Client: The target is a bacterial addiction module antidote protein of the HigA family: MSIRTEDLATMDFSDVATGEKLPPIHPGEILLEEFLKPMGITQYRLAKEIGVPQRRIGEIVAGKRAITADTGLRLSRFFGLNDSFWVGLQTDYDVEMARDKLADTLVAIQPWKENHQTFS

The starting nanobody is: QVQLQESGGGLVQAGGSLRVSCAASGRKLRVYNVAWFRQAPGKEREFLAAMLVDDSTHYGDSVRGRFTISRDYAKNSVDLQLDGLRPEDTAVYYCAAQRFFVLGFGEEDFLYWGQGTQVTVSS

Predicted starting complex, target first:
């Protein structure tokens, strides 16, 4: 069985034509949609199993709270994943969000190698 | 939803090598177990290799030692290096993904599939 994506054939992922970019996906959405829902694990049960307040899980899933190293390690242990899995997802999200905001600023910063004379 | 696209297929002489790549859009592949399959004409789809979310790897017996699966986080891709190619390796190579908790590497265990890339090995 394959997930045919007629979207690929007709998909104008060129949302570029409309001028809109797809936003980065918060790791809380990944937790909810790719882990908790398919596994039938409630947010309440997850919070209990990893020893954190239920509100913390709720805020993460809603995209309102970052996954810290503490929470990330607890999640990784629970799911049997590498220690940096969840923090890595959070870092990627943070960088993507910041890059979108800082685009003009970053272009103005000259890399160190381009700033320095080369004696070759 | 993750959308997968294979690339890197082509024609190669026997004994040669080829690298096929599975790239994704929409979601990061690192959150899925990713596998490569192939299907020769008239044959069933055959499991080749998998890269799991915990970075462990698994290989089918027919390709152990000849094919190597790897993950490239920066390119959001999972690649399969095909070495020591033989004419019987001629097939369409498919990338597939499943959620991390799914057990099993049968065709029915995978939710997301690419279109496939043709690999043809001439004698």
């Amino acid at each position: 069985m394959s997930i045919r994506t007629e979207d690929l054939a007709t998909m104008d992922f060129s949302d570029v034509a409309t001028g809109e970019k797809l936003p980065p996906i918060h790791p809380g959405e990944i937790l909810l949609e790719e882990f908790l829902k398919p596994m039938g694990i409630t947010q309440y049960r997850l919070a209990k199993e990893i020893g954190v307040p239920q509100r913390r899980i709720g805020e993460i899933v809603a995209g309102k709270r970052a996954i810290t190293a503490d929470t990330g390690l607890r999640l990784s242990r629970f799911f049997g994943l590498n220690d940096s899995f969840w923090v890595g997802l959070q870092t990627d999200y943070d960088v993507e969000m910041a890059r979108d905001k800082l685009a003009d600023t970053l272009v103005a910063i000259q890399p160190w190698k381009e700033n320095h004379q080369t004696f070759s | 939803q993750v959308q997968l696209q294979e690339s890197g297929g082509g024609l190669v002489q026997a004994g040669g090598s080829l690298r096929v790549s599975c790239a994704a859009s929409g979601r990061k592949l690192r959150v899925y177990n990713v596998a490569w399959f192939r299907q020769a004409p008239g044959k069933e789809r055959e499991f080749l290799a998998a890269m799991l979310v915990d970075d462990s790897t698994h290989y089918g017996d027919s390709v152990r030692g000849r094919f190597t699966i790897s993950r490239d986080y920066a390119k959001n891709s999972v690649d399969l290096q095909l070495d020591g190619l033989r004419p019987e390796d001629t097939a369409v190579y498919y990338c597939a993904a499943q959620r991390f908790f799914v057990l099993g590497f049968g065709e029915e265990d995978f939710l997301y599939w690419g279109q496939g890339t043709q690999v043809t090995v001439s004698s």

Consultant: The structures and the effects at their interface are all computational predictions, not measurements.

Client: Numbering each chain sequentially, what do Arg27Val, Tyr32Arg and Phe110Leu do to the nanobody?

Consultant: The modelled interface deteriorates sharply, and the mutant has no reliable placement. Arg27 originally forms salt bridges with target Glu29 and Glu34, and Tyr32 hydrogen-bonds to the same Glu34. Valine cannot pair with acids, and arginine lacks tyrosine's ring, so either loss may matter. Phe110 has no stable contact to lose.

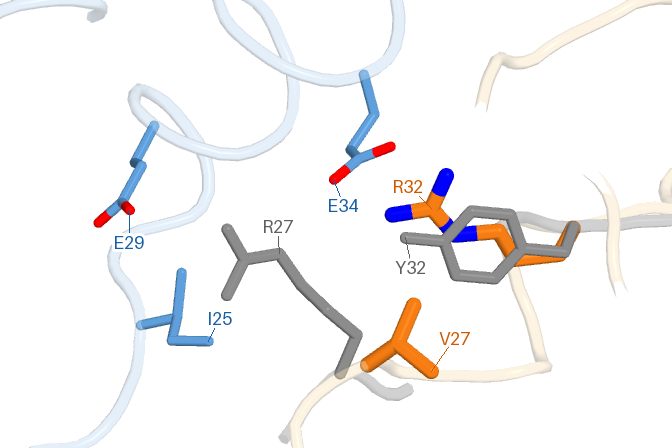
Arg27Val and Tyr32Arg overlaid on the earlier pose near target Ile25, Glu29 and Glu34, with old side chains gray, new ones orange and target residues blue. Dashes in these pictures mark polar contacts in a single prediction; the text counts only contacts that most of the models share.

Client: What about Tyr32Arg with Asp55Ser and Phe100Glu?

Consultant: A large deterioration follows, leaving the pose uncertain. Besides Tyr32, this changes Asp55, which hydrogen-bonds to target Asn82, and Phe100, which lies against target Phe35, Met39 and Phe79. A charge probably suits that greasy patch poorly.

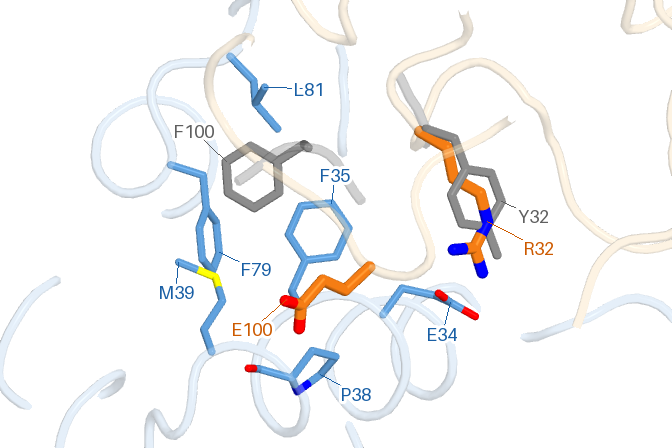
Phe100Glu and Tyr32Arg overlaid on the earlier pose near target Glu34, Phe35 and Met39.

Client: And Val53Ala, Asp54Ala and Phe101Leu?

Consultant: The modelled interface deteriorates greatly, with no dependable pose. In the starting design, Val53 meets target Leu81 and Phe85, Asp54 only grazes the target, and Phe101 covers target Pro38 and Met39. Shrinking two hydrophobic side chains may remove too much contact.

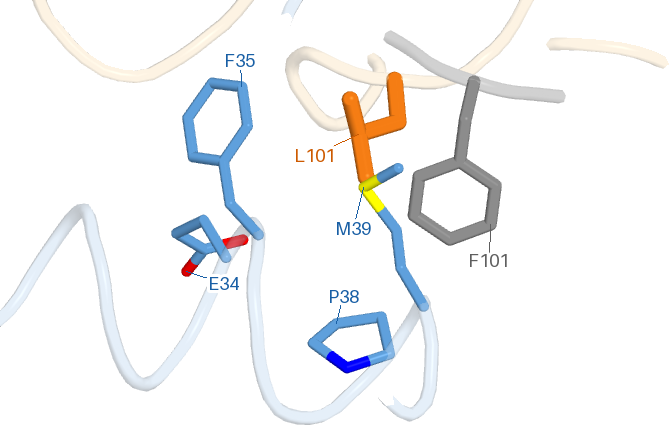
Phe101Leu beside target Pro38 and Met39.

Client: How does Arg99Leu with Phe100Met fare?

Consultant: It deteriorates, though less severely, and its placement is unresolved. Arg99 forms a salt bridge with target Glu34 and leans on target Pro38. Leucine offers the acid no polar partner, while methionine replaces the neighboring ring with a flexible chain; their effects cannot be separated.

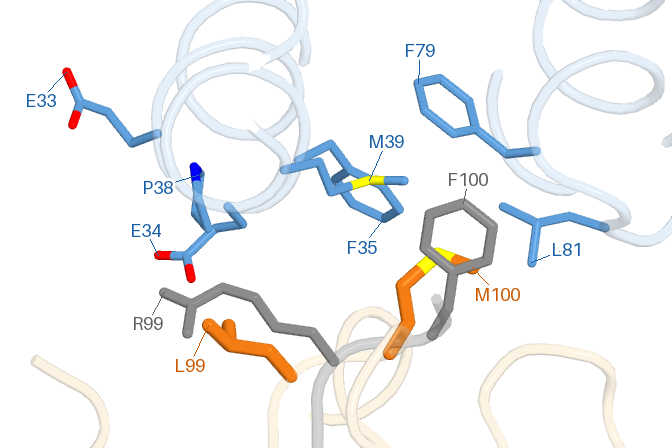
Phe100Met and Arg99Leu near target Glu34, Phe35 and Pro38.

Client: Next, Arg30Leu, Phe100Gly and Leu111Phe?

Consultant: The deterioration is large, and no clear pose emerges. Arg30 originally lies along target Phe85 and Leu89, whereas Leu111 makes no lasting contact. Glycine removes the side chain facing target Phe35 and may also loosen CDR3, the third binding loop.

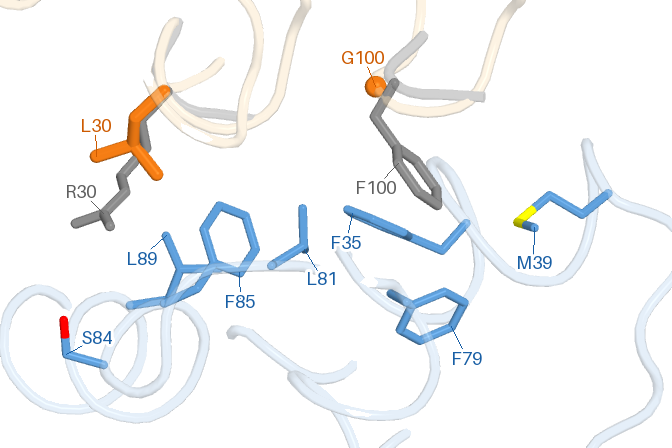
Arg30Leu and Phe100Gly overlaid on the earlier pose near target Phe35, Phe85 and Leu89.

Client: What happens with Gly26Tyr, Phe100Leu and Glu107Trp?

Consultant: The modelled interface deteriorates badly, without a trustworthy placement. Gly26 only brushes target Ile25, and Glu107 has no consistent partner. Two bulky additions could disturb the loops, or leucine could fit Phe100's patch poorly.

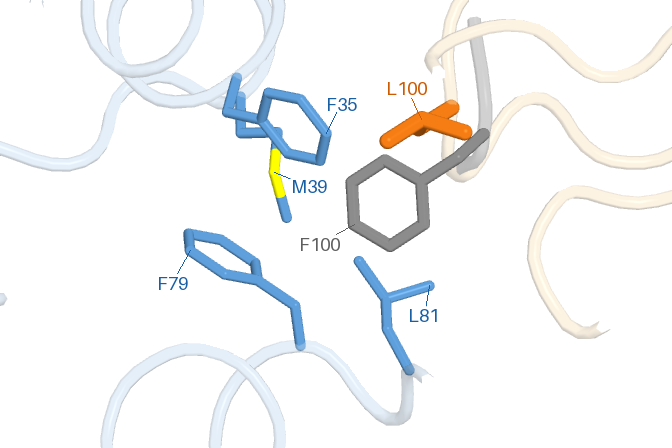
Phe100Leu overlaid on the earlier pose near target Phe35, Met39 and Phe79.

Client: And Arg27Lys, Val31Ile and Leu103Gln?

Consultant: The modelled interface improves, making this the best design so far. The pose shifts, and Lys27 keeps the contact with target Ile25 and the salt bridge to Glu34, losing the one to Glu29. Ile31 retains valine's contacts with target Ile30, Phe85 and Leu89 and also reaches Glu34, so its extra carbon may fill the space better. Position 103 has no stable contact either way. No replacement can be credited alone, and all three carry forward.

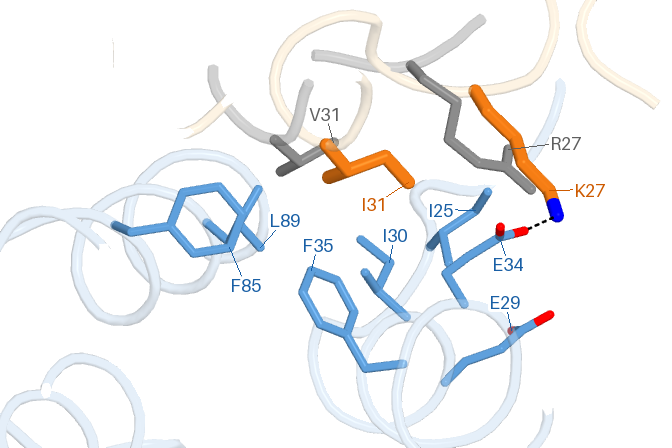
Val31Ile and Arg27Lys among target Ile25, Ile30, Glu34 and Phe85.

Client: From there, what do Arg30Ser, Phe100Leu and Phe101Val do?

Consultant: They bring a steep deterioration and an uncertain pose. In the best design so far, Arg30 touches target Leu89 and forms a salt bridge with target Asp92. Serine has neither the reach nor the charge, and both CDR3 rings near target Met39 disappear too.

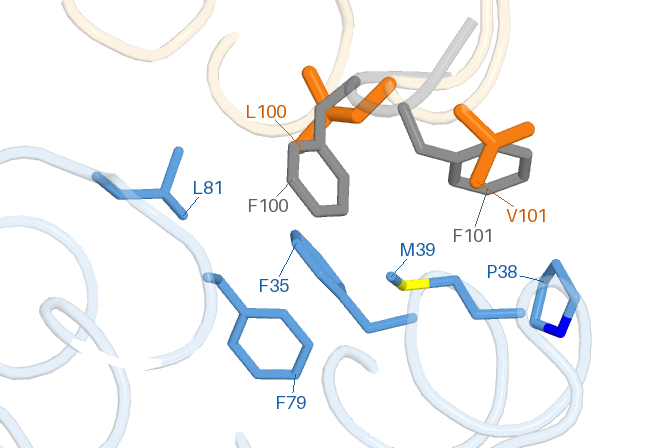
Phe100Leu and Phe101Val overlaid on the earlier pose near target Phe35, Pro38 and Met39.

Client: What about Lys28His, Arg30Leu and Phe100Pro?

Consultant: Here the modelled interface deteriorates markedly, in a shifted pose. His28 touches target Leu89 and Asp92 but loses lysine's salt bridge to Glu96. Leu30 meets target Phe85 and Leu89 without the bridge to Asp92. Pro100 keeps only target Phe35, while Phe101 trades target Pro38 for Phe35, and Val53 leaves target Phe85. The new nonpolar contacts apparently do not compensate.

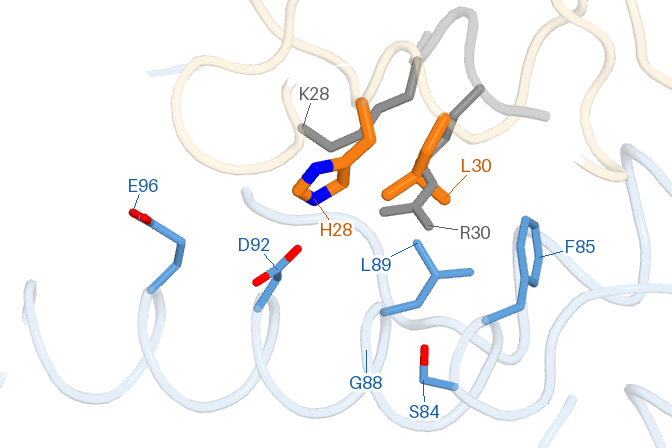
Arg30Leu and Lys28His near target Leu89, Asp92 and Glu96.

Client: And Tyr32His, Arg99Lys and Phe101Arg?

Consultant: Another large deterioration, with no convincing placement. Tyr32 and Arg99 both engage target Glu34, and their replacements, though polar, differ in reach. Arginine at 101 also brings charge to where phenylalanine covers the nonpolar target residues Pro38 and Met39.

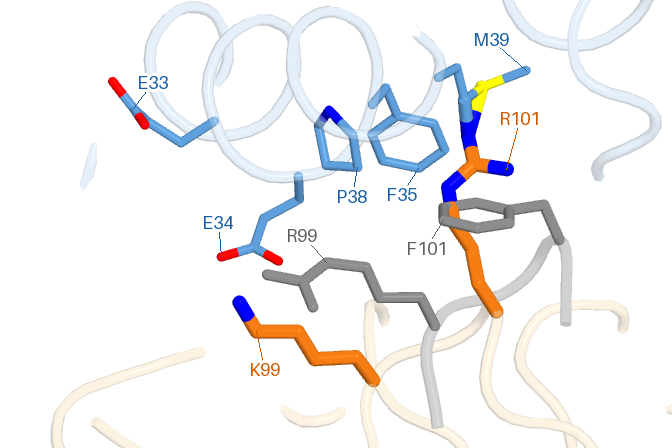
Phe101Arg and Arg99Lys near target Glu34, Pro38 and Met39.

Client: How about Tyr32Arg, Phe100Leu and Phe101Gly?

Consultant: The modelled interface deteriorates heavily, and the pose is undetermined. Three rings go at once: one hydrogen-bonding to target Glu34 and two resting on the patch around target Met39. Their combined loss is a plausible cause.

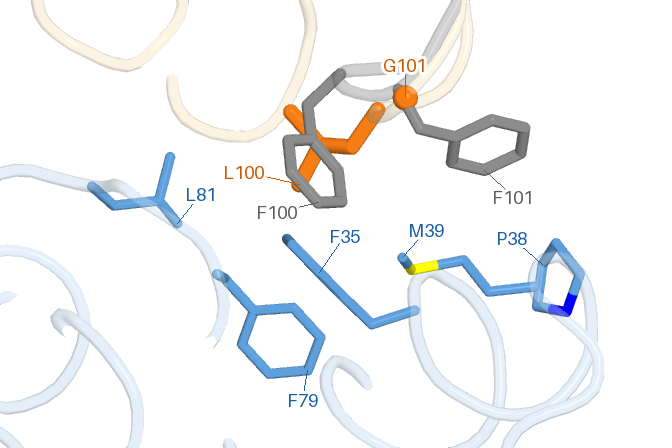
Phe100Leu and Phe101Gly overlaid on the earlier pose near target Phe35, Pro38 and Met39.

Client: What do Lys28Pro and Phe100Ala do?

Consultant: They improve the modelled interface, and both enter the best design so far. Pro28 gives up target Asp92 and Glu96 for Ile30, while Ala100 retains only target Phe35. As the pose shifts, Tyr32 settles against target Glu34 and Val53 leaves target Phe85. These contacts do not readily explain the gain, though proline may stiffen CDR1. Evidently a ring at 100 is dispensable in this setting.

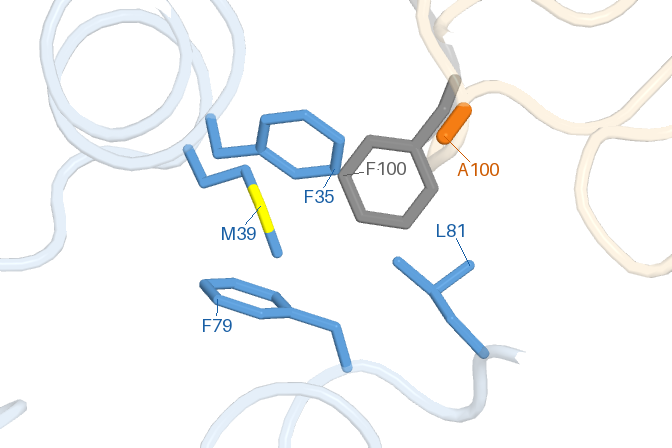
Phe100Ala near target Phe35, Met39 and Phe79.

Client: Then Val53Ala, Asp55Glu and Arg99Tyr?

Consultant: An improvement in the modelled interface makes this the best design so far, with all three kept. Tyr99 loses arginine's salt bridge but still lies against target Glu34 and Pro38, where a flat ring may fit well. Glu55 preserves the hydrogen bond to target Asn82. In the shifted pose, Ala53 only skims target Leu81 and Phe85, while Asp54 takes up contact with Leu81. Which replacement helps is unresolved.

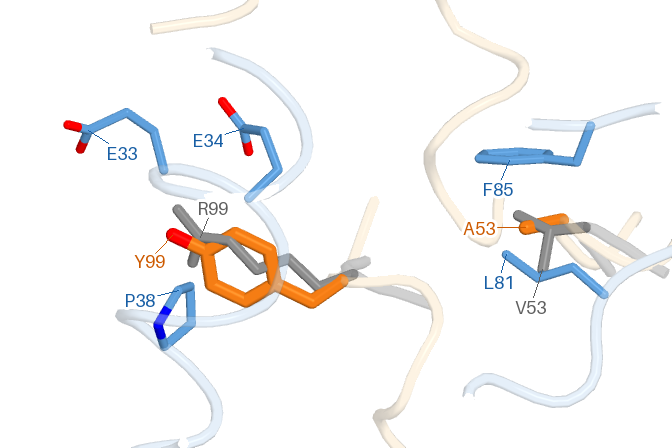
Arg99Tyr and Val53Ala near target Glu34, Pro38, Leu81 and Phe85.

Client: And Arg30Tyr with Phe101Gly?

Consultant: The modelled interface deteriorates sharply, with no reliable pose. By now Arg30 hydrogen-bonds to the backbone of target Gly88, besides meeting Leu89 and Asp92. Tyrosine cannot supply its salt bridge, and glycine leaves no side chain for target Pro38 and Met39.

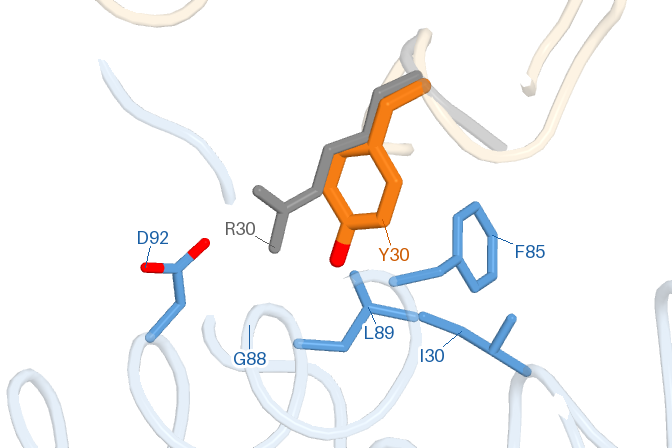
Arg30Tyr overlaid on the earlier pose near target Gly88, Leu89 and Asp92.

Client: What about Lys27Arg, Pro28Gly and Tyr99Phe?

Consultant: The deterioration is large. Arg27 regains the salt bridge to target Glu29, and Phe99 keeps tyrosine's contacts, but Gly28 loses proline's faint ones. The pose moves, separating Arg30 from the backbone of target Gly88 and Asp54 from target Leu81. A more flexible CDR1 might be responsible, although the missing hydroxyl could also matter.

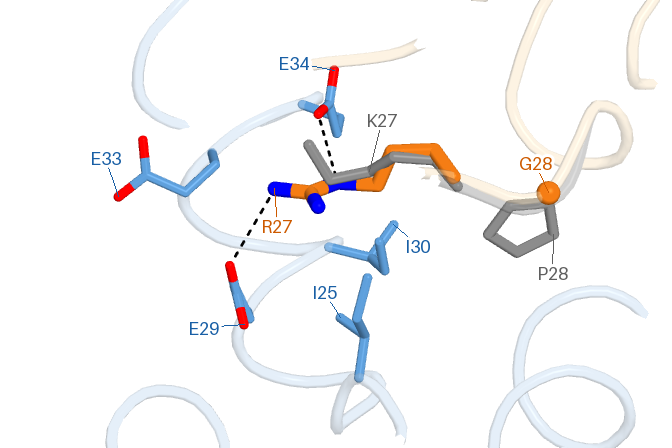
Lys27Arg and Pro28Gly near target Ile25, Glu29 and Glu34, with the old binder overlaid on the new pose.

Client: How do Arg30Leu and Ala53Arg fare?

Consultant: They greatly deteriorate the modelled interface and leave the placement doubtful. Leucine cannot make Arg30's polar links to target Gly88 and Asp92. Meanwhile, a long charged side chain replaces alanine beside the hydrophobic target residues Leu81 and Phe85, probably a poor match.

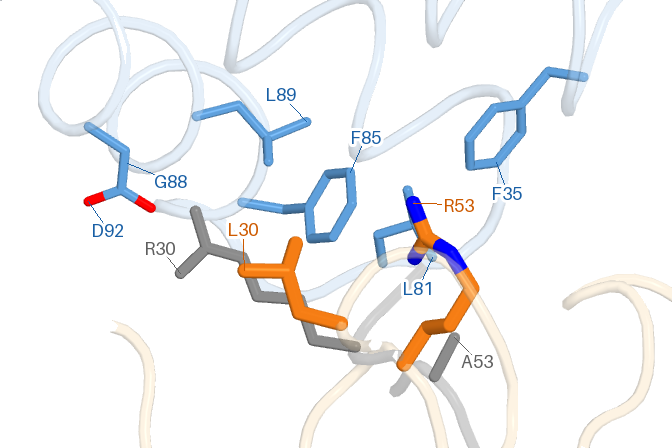
Arg30Leu and Ala53Arg near target Leu81, Phe85 and Asp92.

Client: And Glu55Tyr with Ala100Phe?

Consultant: The modelled interface deteriorates steeply, with no settled pose. Tyrosine removes the carboxylate that hydrogen-bonds to target Asn82. Phenylalanine at 100, accommodated earlier, may no longer fit beside target Phe35 after the pose shifts.

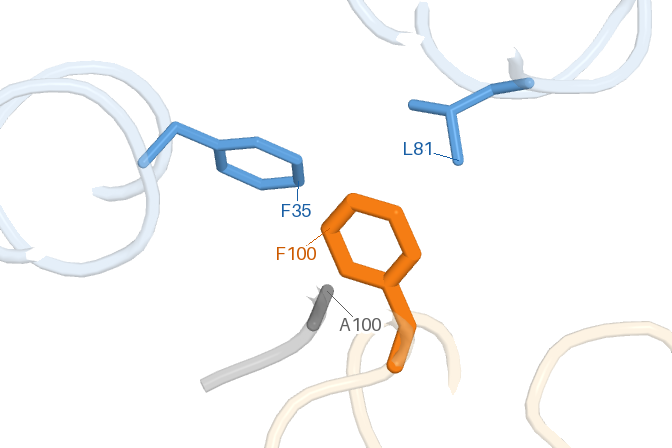
Ala100Phe near target Phe35 and Leu81.

Client: Which design is best overall?

Consultant: The one carrying Arg27Lys, Lys28Pro, Val31Ile, Val53Ala, Asp55Glu, Arg99Tyr, Phe100Ala and Leu103Gln. Its modelled interface is confidently predicted and greatly improved over the start. Its sequence is: QVQLQESGGGLVQAGGSLRVSCAASGKPLRIYNVAWFRQAPGKEREFLAAMLADESTHYGDSVRGRFTISRDYAKNSVDLQLDGLRPEDTAVYYCAAQYAFVQGFGEEDFLYWGQGTQVTVSS

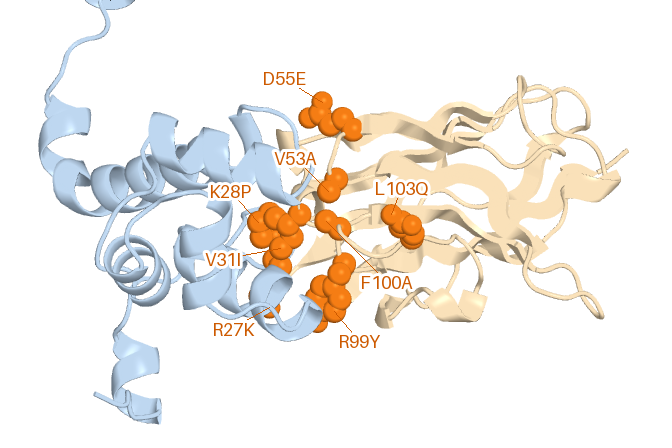
The final complex, with the target pale blue, the binder pale orange and side chains differing from the start as orange spheres.

Client: What does this target want from a binder?

Consultant: The predictions favor surrounding target Glu34 with a positive Lys27, a hydrogen-bonding Tyr32 and the ring of Tyr99. They favor hydrophobic Ile31 against target Ile30, Phe85 and Leu89, aromatic Phe101 over target Pro38 and Met39, and a long, positive Arg30 reaching target Gly88 and Asp92. In CDR2, Asp54 rests against target Leu81, and an acid at 55 hydrogen-bonds to target Asn82. Proline at 28 and small alanines at 53 and 100 suit the final pose.

They disfavor charges facing the hydrophobic patches and glycine at 28, 100 or 101. Every mutant replacing Arg30, Tyr32 or Phe101 deteriorates, so those are best preserved, although each replacement comes with others and its individual effect remains an inference.